Client: The target is a polymer-forming cytoskeletal protein from an Armatimonadota bacterium, possibly one domain of it, and the binder is an antibody Fv.

Target: MRHSRAGERMAILKRGGLAAGQADTLIGKHSAFDGKLKATGSVRIEGSFRGELTGDANIVIGDSGRVEANMQGKNIILAGEVRGNITASGRTEITASGKLYGDLKTKSLVIDDGAVFQGACITEETTRVSSPKQDVA

Starting design: VH: QVQLQQPGAELVKPGASVKVSCKASGYSFTFYAIYWVKQRPGQGLEWIGRIGMVSGNTNYNQKFKGKATLTVDKSSSTAYMQLSSLTSEDSAVYYCAIEDMRFFSGLEYWGQGTSVTVSS VL: DIVMTQSQKFMSTSVGDRVSVTCKASQNVYGFVAWYQQKPGQSPKALIYSANKRYSGVPDRFTGSGSGTDFTLTISNVQSEDLAEYFCQQYLRQTTTFGAGTKLELK

Folding the sequences together gives this model.
């Protein structure tokens, strides 16, 4: 089981409505979507997504999710594979199964042991005097 | 098995248009995208664009915007590419190929190609 | 756009040889590269995807390798039916591009 981060991740998921069945938009494991998705509510992707994803809220890419898109969101959890650039206005977490191939702009970044991140990372916290520890690939 | 049927040849005049078909057969086309690829004699492969078989959403190589128009007829599982304002530079073999969008794993199946000849 | 460069237009080989076809991307494509074989008068045939995975039915003498920007298709124990043209392709995102091709010829 995960260490202290499991509690923080669960709190983020519960606040953003990202638990299974609580997302405003769910693309299920045996589904594929091709298009532009604009969402003001939370999004969970467990299947395949191609196109563009513009969100105002939390986004979860589940461990079976495969995304070929640029993405915008608030807090983002990557447990699946993403090919594209990500802009998060809040926190981004790449879990142990998560794979990101592209650039990331985010307020803060957490990368779990075993994650893959190949791209540049820009955080707004790296421009502050007392920035927290930052992991950049 | 997935199969792609294209007409073998099209002979057209300069300034005209041609519409090349690509009929797909097999199970479950919900997850397919059709790619179109140009190959002039003795030349390499050049991507034109792609279209989702169900969604109809297109993505074009910028070079071919205004030249090529991609459409689908879902009821007949047929993709079409229309080439407009034909010139001798458009004489080529045109292939359709299938990507399975569940895997994003390249272009596994190819049609036999349609030879388009533009002659005065 | 991402340019895929196959620096060798022609390569000479003999049956039984080991030959390597190279492809260089103008920017990082990670591992989203495919390889195709085309014989004269035929459509392309898919060989490799994800840089190093064979499509079903492709002989195991065809191997792909590389990541990032540098990719290689290696043919071990070349057979006469392997004399063809080989194209690399990047499919990282919404657009895709092919290399110019490498023709494998009998010495």
């Amino acid at each position: 089981m995960r260490h202290s981060r499991a509690g923080e991740r669960m709190a983020i998921l519960k606040r953003g409505g990202l638990a299974a069945g609580q997302a405003d938009t769910l693309i299920g494991k045996h589904s594929a979507f091709d298009g532009k998705l604009k969402a003001t509510g939370s999004v969970r992707i467990e299947g395949s997504f191609r196109g563009e994803l513009t969100g105002d809220a939390n986004i979860v890419i589940g461990d079976s999710g495969r995304v070929e898109a640029n993405m915008q969101g608030k807090n983002i959890i990557l447990a699946g594979e993403v090919r594209g650039n990500i802009t998060a206005s809040g926190r981004t977490e790449i879990t142990a199964s998560g794979k990101l191939y592209g650039d990331l702009k985010t307020k803060s970044l957490v990368i779990d042991d075993g994650a893959v991140f190949q791209g540049a990372c820009i955080t707004e916290e790296t421009t502050r005097v007392s920035s927290p520890k930052q992991d950049v690939a | 098995q997935v199969q792609l049927q294209q007409p073998g040849a099209e002979l057209v005049k300069p300034g005209a248009s041609v519409k090349v078909s690509c009929k797909a057969s097999g199970y479950s086309f919900t997850f397919y995208a059709i790619y179109w690829v140009k190959q002039r004699p003795g030349q390499g492969l050049e991507w034109i664009g792609r279209i989702g078989m169900v969604s109809g959403n297109t993505n074009y190589n910028q070079k071919f915007k205004g030249k090529a128009t991609l459409t689908v007829d879902k009821s007949s599982s047929t993709a079409y590419m229309q080439l407009s304002s034909l010139t001798s530079e458009d004489s080529a073999v045109y292939y359709c190929a299938i990507e399975d969008m569940r895997f994003f794993s390249g272009l596994e199946y190819w049609g036999q190609g349609t030879s388009v000849t533009v002659s005065s | 756009d991402i340019v895929m460069t196959q620096s060798q237009k022609f390569m000479s080989t003999s049956v039984g040889d080991r030959v390597s076809v190279t492809c260089k991307a103008s920017q990082n494509v990670y591992g989203f590269v495919a390889w195709y074989q085309q014989k004269p008068g035929q459509s392309p045939k898919a060989l490799i995807y994800s840089a190093n995975k064979r499509y079903s039915g492709v002989p195991d003498r065809f191997t792909g390798s590389g990541s990032g920007t540098d990719f290689t298709l290696t043919i071990s124990n070349v057979q006469s039916e392997d004399l063809a043209e080989y194209f690399c392709q990047q499919y990282l995102r919404q657009t895709t591009t092919f290399g110019a091709g490498t023709k494998l010829e009998l010495k």

What is the site like?

Consultant: It lies mostly on strands, where the target presents charged D34, R50, E68 and R83 along with aromatic Y101. I mark binder residues HC or LC for the heavy or light chain, numbering sequentially along each. All structures and outcomes here are computed, so experiments might tell a different story.

Client: With the starting design as the baseline, how does the first trial go, combining HC F31D, HC F103T and LC R93P?

Consultant: It underperforms badly in silico, with no reliable binding mode predicted. HC F31 in CDR-H1 originally rests against target S31 and A32, while the other two residues only graze the target. Losing that ring or constraining CDR-L3 with proline could hurt, but the effects cannot be separated.

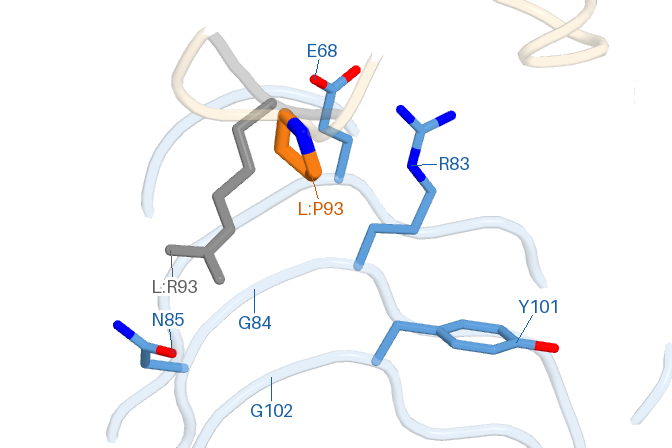
LC R93P, with the old side chain gray and the new one orange, near target E68, R83 and Y101 in blue. These views use one predicted model apiece and draw its polar contacts as dashes; a bond that most other predictions lack is treated as absent in the text.

Client: What about HC Y35R, HC F104M and LC Y91L together?

Consultant: They also fall far below the baseline, leaving the modelled complex uncertain. Beforehand, HC F104 in CDR-H3 covers target S48, R50 and E68, the LC Y91 backbone hydrogen-bonds to target R83, and HC Y35 brushes target R50. An arginine beside that R50 might be repelled, though no single mutation can be blamed.

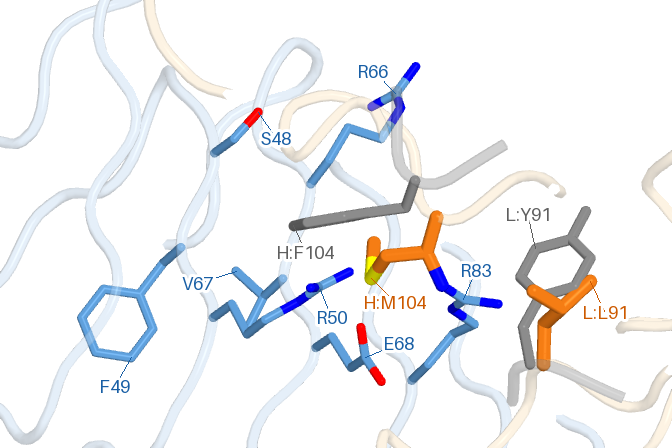
HC F104M and LC Y91L near target S48, R50, E68 and R83.

Client: And LC Y30M alone, in CDR-L1?

Consultant: It underperforms by a wide margin. The tyrosine lies against target Y101 and Q118 and hydrogen-bonds to the Q118 backbone. With methionine there is no convincing predicted placement, suggesting that the ring, its hydroxyl or both help anchor this edge.

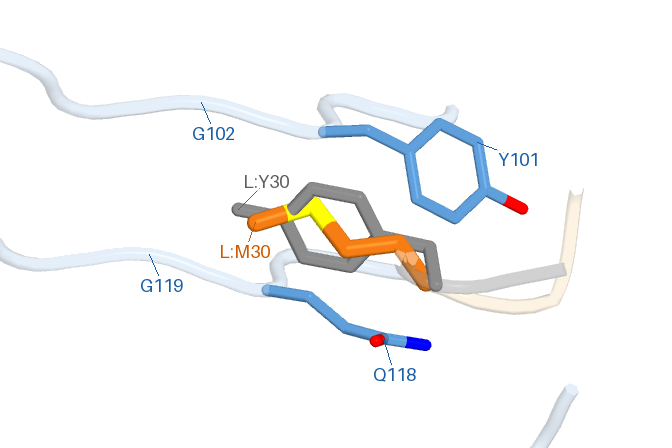
LC Y30M beside target Y101 and Q118.

Client: How does LC R93M, in CDR-L3, fare?

Consultant: It outperforms in silico and becomes the baseline. Arginine makes only glancing contacts, whereas methionine settles against target E68, A69, R83 and G84. A neutral, flexible chain probably fits beside R83 better than another positive charge. The gain comes even though HC R102 loses its backbone hydrogen bond to target S48 and HC F104 its packing there.

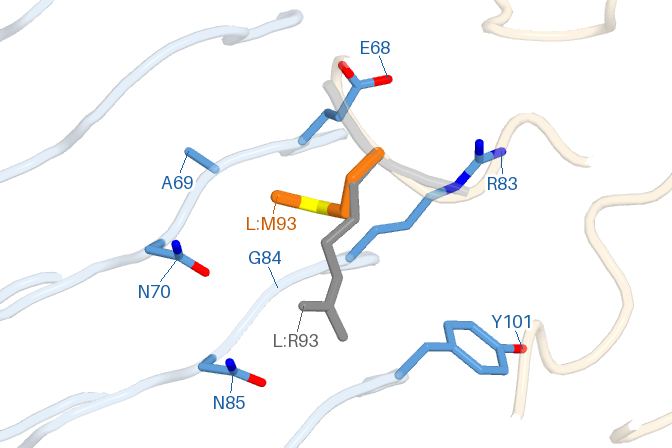
LC R93M among target E68, A69, R83 and G84.

Client: What happens with HC E99L, in CDR-H3?

Consultant: The design underperforms heavily. Glutamate forms a salt bridge with target R50, and with leucine no dependable complex is predicted. That pairing seems to outweigh any repulsion from nearby target E68.

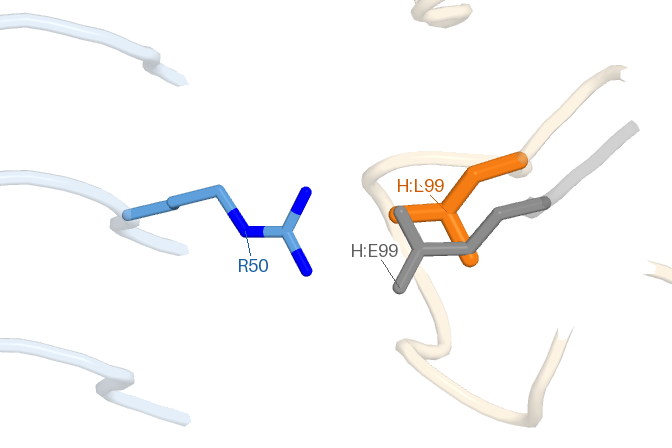
HC E99L next to target R50.

Client: Suppose HC G52A, HC F104Y and LC F32Y come together?

Consultant: That trial ends far behind the baseline, with no trustworthy view of the new contacts. In the baseline, HC G52 skims target D34, HC F104 meets target R66, E68 and R83, and LC F32 meets target R83 and Y101. Each mutation adds bulk, so crowding is plausible, but this trial cannot locate it.

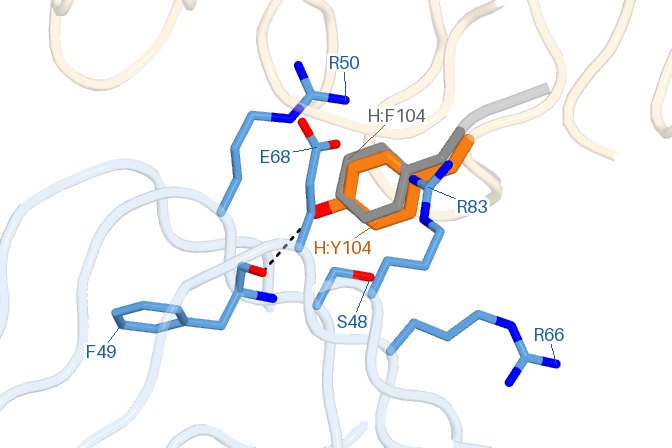
HC F104Y near target R50, R66, E68 and R83.

Client: What does LC M93P do?

Consultant: It underperforms severely in silico. Methionine's packing against target E68, A69, R83 and G84 gives way to an unresolved interface. Proline has less reach and restricts the backbone, either of which could spoil the fit.

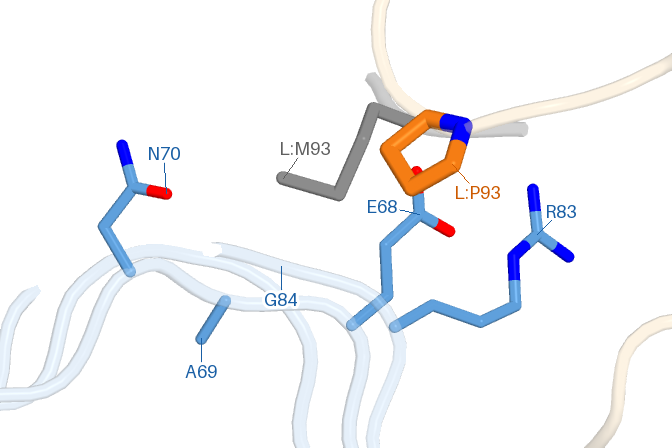
LC M93P facing target E68, A69, R83 and G84.

Client: And LC M93Y?

Consultant: Tyrosine underperforms too, though less drastically. It touches the same target residues as methionine and adds a hydrogen bond to target N70, so the contacts do not explain the decline. Perhaps a rigid ring adapts less well to this surface.

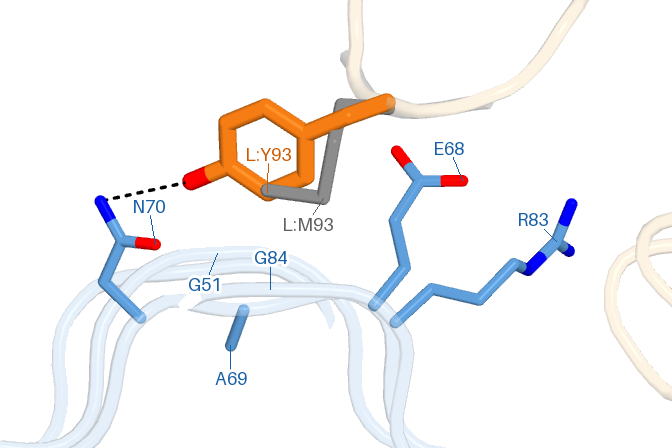
LC M93Y with target E68, A69, N70 and R83.

Client: How does HC F104Y do by itself?

Consultant: Even alone, it greatly underperforms the baseline. The backbone hydrogen bond to target R83 survives, as does packing against target R66 and E68, but the ring now leans on target R50 in place of R83. The added hydroxyl may push it into a less favorable position.

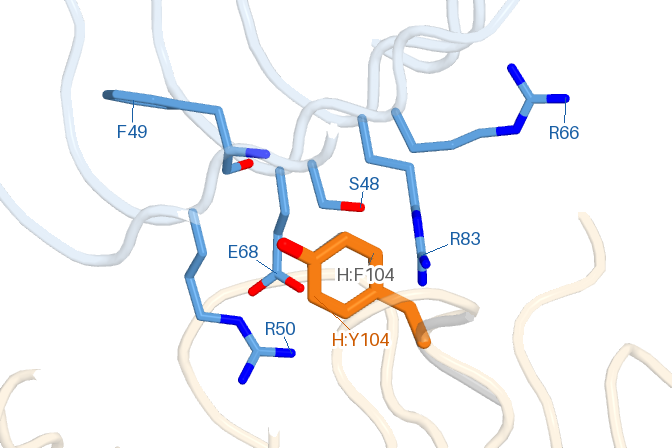
HC F104Y amid target R50, R66, E68 and R83.

Client: What comes of LC Y30L?

Consultant: It underperforms sharply. Here the baseline tyrosine contacts target Y101 and Q118 and hydrogen-bonds to the backbones of target G102 and Q118, while the leucine design has no credible predicted arrangement. Taken with the methionine result, this suggests hydrophobicity alone is insufficient.

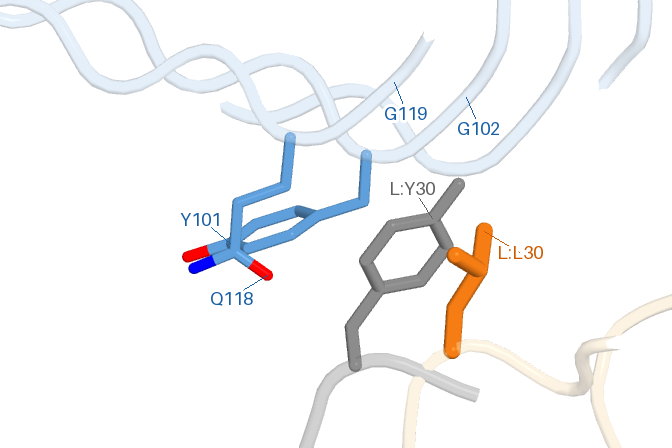
LC Y30L near target Y101, G102 and Q118.

Client: And LC F32Y on its own, in CDR-L1?

Consultant: In silico, it falls well short of the baseline. The ring stays against target R83 and Y101 and gains a hydrogen bond to target E81, so the contacts leave this large loss unexplained. Stripping water from the hydroxyl might cost more than the bond returns.

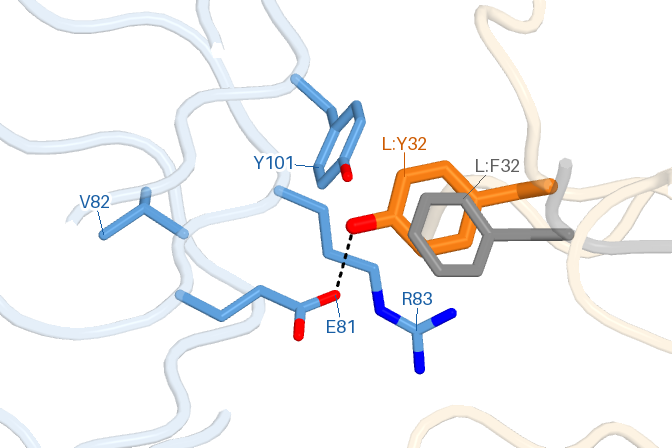
LC F32Y beside target E81, R83 and Y101.

Client: Where does LC M93S land?

Consultant: Far below the baseline, with no clear binding mode predicted. Small, polar serine probably cannot cover the patch that methionine occupies around target A69, R83 and G84.

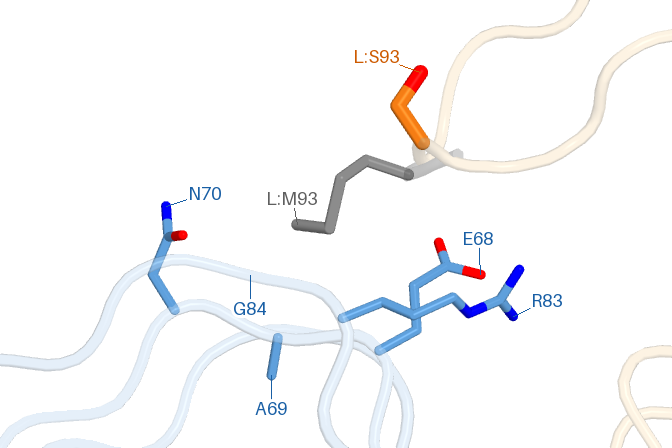
LC M93S near target E68, A69, R83 and G84.

Client: What about HC S105N, in CDR-H3?

Consultant: This mutation outperforms in silico and joins LC R93M in the baseline. Neither serine nor asparagine touches the target consistently, so direct contacts offer no explanation. An effect on the loop's shape next to HC F104 is possible.

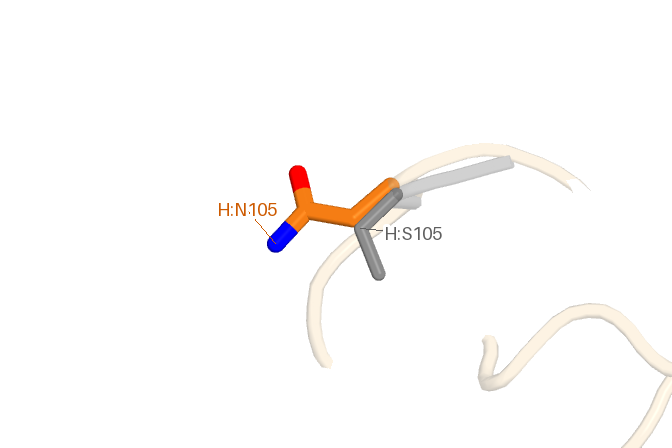
HC S105N, with no target residue close enough to be drawn.

Client: How does HC A33S, in CDR-H1, compare?

Consultant: It performs about level with the baseline and is not kept. Serine turns a faint contact with target R50 into a hydrogen bond. HC Y35 also gains a hydrogen bond to that arginine, HC R50 forms a salt bridge with target D34, and LC Q94 meets target G51. More contacts need not mean better predicted binding.

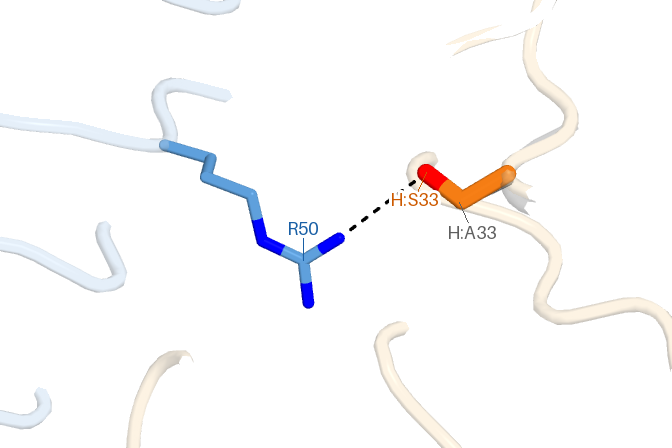
HC A33S beside target R50.

Client: What is the result of HC S55Q with LC F32W and LC Y91W?

Consultant: The combination underperforms by a long way. In CDR-H2, glutamine still touches target D34, now hydrogen-bonding to its backbone. LC W32 adds target E81 to the existing R83 and Y101 contacts, and LC W91 adds packing against R83 while keeping its backbone bond. Elsewhere, HC N57 gains a hydrogen bond to target D34, but HC F104 loses its backbone bond to target R83. The larger rings may disturb the fit around that arginine, though no mutation is isolated.

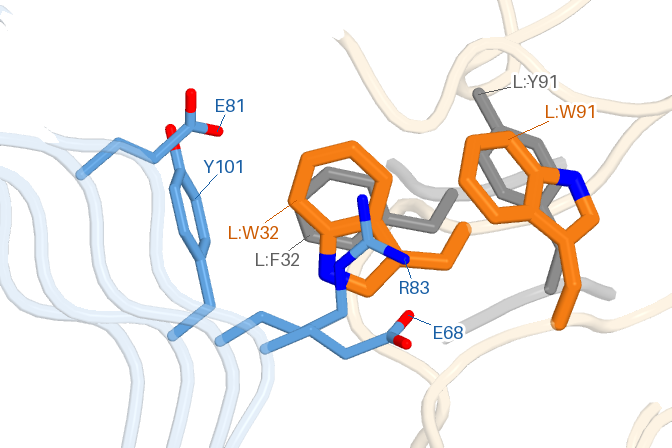
LC F32W and LC Y91W around target E81, R83 and Y101.

Client: And HC F29S, HC F103H and LC G31K together?

Consultant: They outperform in silico, and all three enter the baseline. In CDR-L1, where glycine makes no lasting contact, lysine forms a salt bridge with target E81 and lies against target Y101. The LC L92 backbone also gains a hydrogen bond to target R83. HC position 29 has no stable contact before or after, and HC position 103 loses its light touch on target R66 and R83. The lysine's charge pairing is an appealing explanation, but the credit belongs to the set.

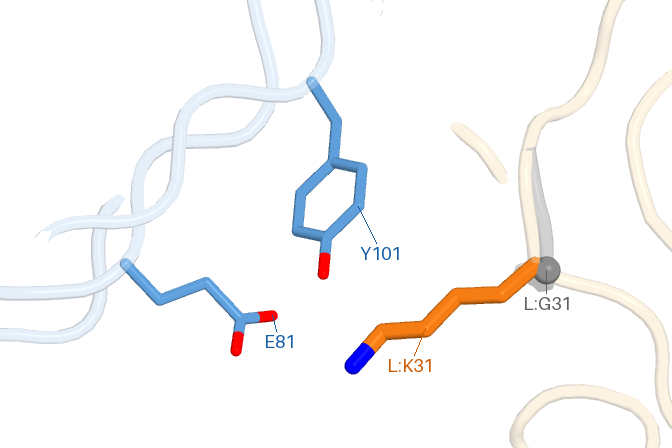
LC G31K beside target E81 and Y101.

Client: What does HC R102H, in CDR-H3, change?

Consultant: It roughly ties with the baseline, so arginine stays. Both residues hydrogen-bond to target S48 through their backbone, a contact that the baseline has by now regained. That may be why this side-chain swap is tolerated.

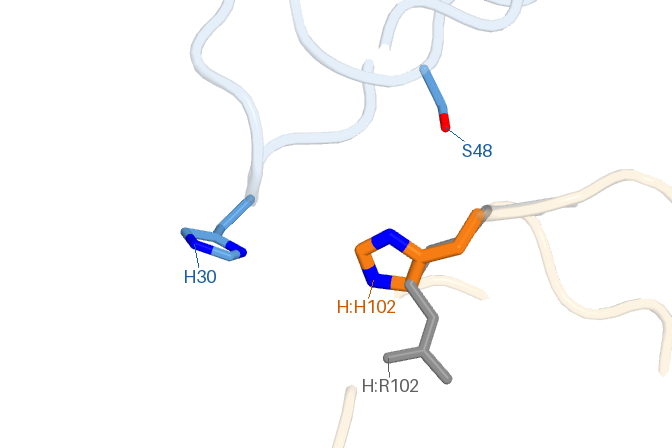
HC R102H near target H30 and S48.

Client: Which design is best overall?

Consultant: The one carrying HC F29S, HC F103H, HC S105N, LC G31K and LC R93M. It far outperforms the starting design in silico, and its interface is predicted with confidence.

Final design: VH: QVQLQQPGAELVKPGASVKVSCKASGYSSTFYAIYWVKQRPGQGLEWIGRIGMVSGNTNYNQKFKGKATLTVDKSSSTAYMQLSSLTSEDSAVYYCAIEDMRHFNGLEYWGQGTSVTVSS VL: DIVMTQSQKFMSTSVGDRVSVTCKASQNVYKFVAWYQQKPGQSPKALIYSANKRYSGVPDRFTGSGSGTDFTLTISNVQSEDLAEYFCQQYLMQTTTFGAGTKLELK

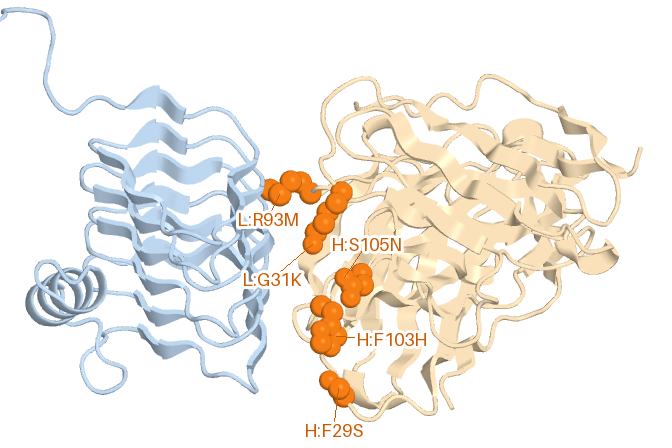
The whole final complex, with the target pale blue, the binder pale orange and side chains that differ from the start as orange spheres.

Client: So what does this target want from a binder?

Consultant: The predictions favor matched charges surrounded by closely fitted packing. They favor acidic HC E99 opposite target R50, and the best design also pairs HC R50 with target E68 and LC K31 with target E81, though neither pair is tested alone. Polar HC S55 and HC N57 meet target D34, while the backbones of HC F104, LC Y91 and LC L92 hold target R83.

For packing, they favor tyrosine at LC 30 against target Y101 and Q118, phenylalanine at HC 104 and LC 32 against the target's arginines, and flexible, neutral methionine at LC 93. They argue against adding hydroxyls to those phenylalanines, replacing LC Y30 with methionine or leucine, putting leucine at HC 99, or making LC 93 short or rigid. Even a new hydrogen bond is no assurance of better predicted binding at this site.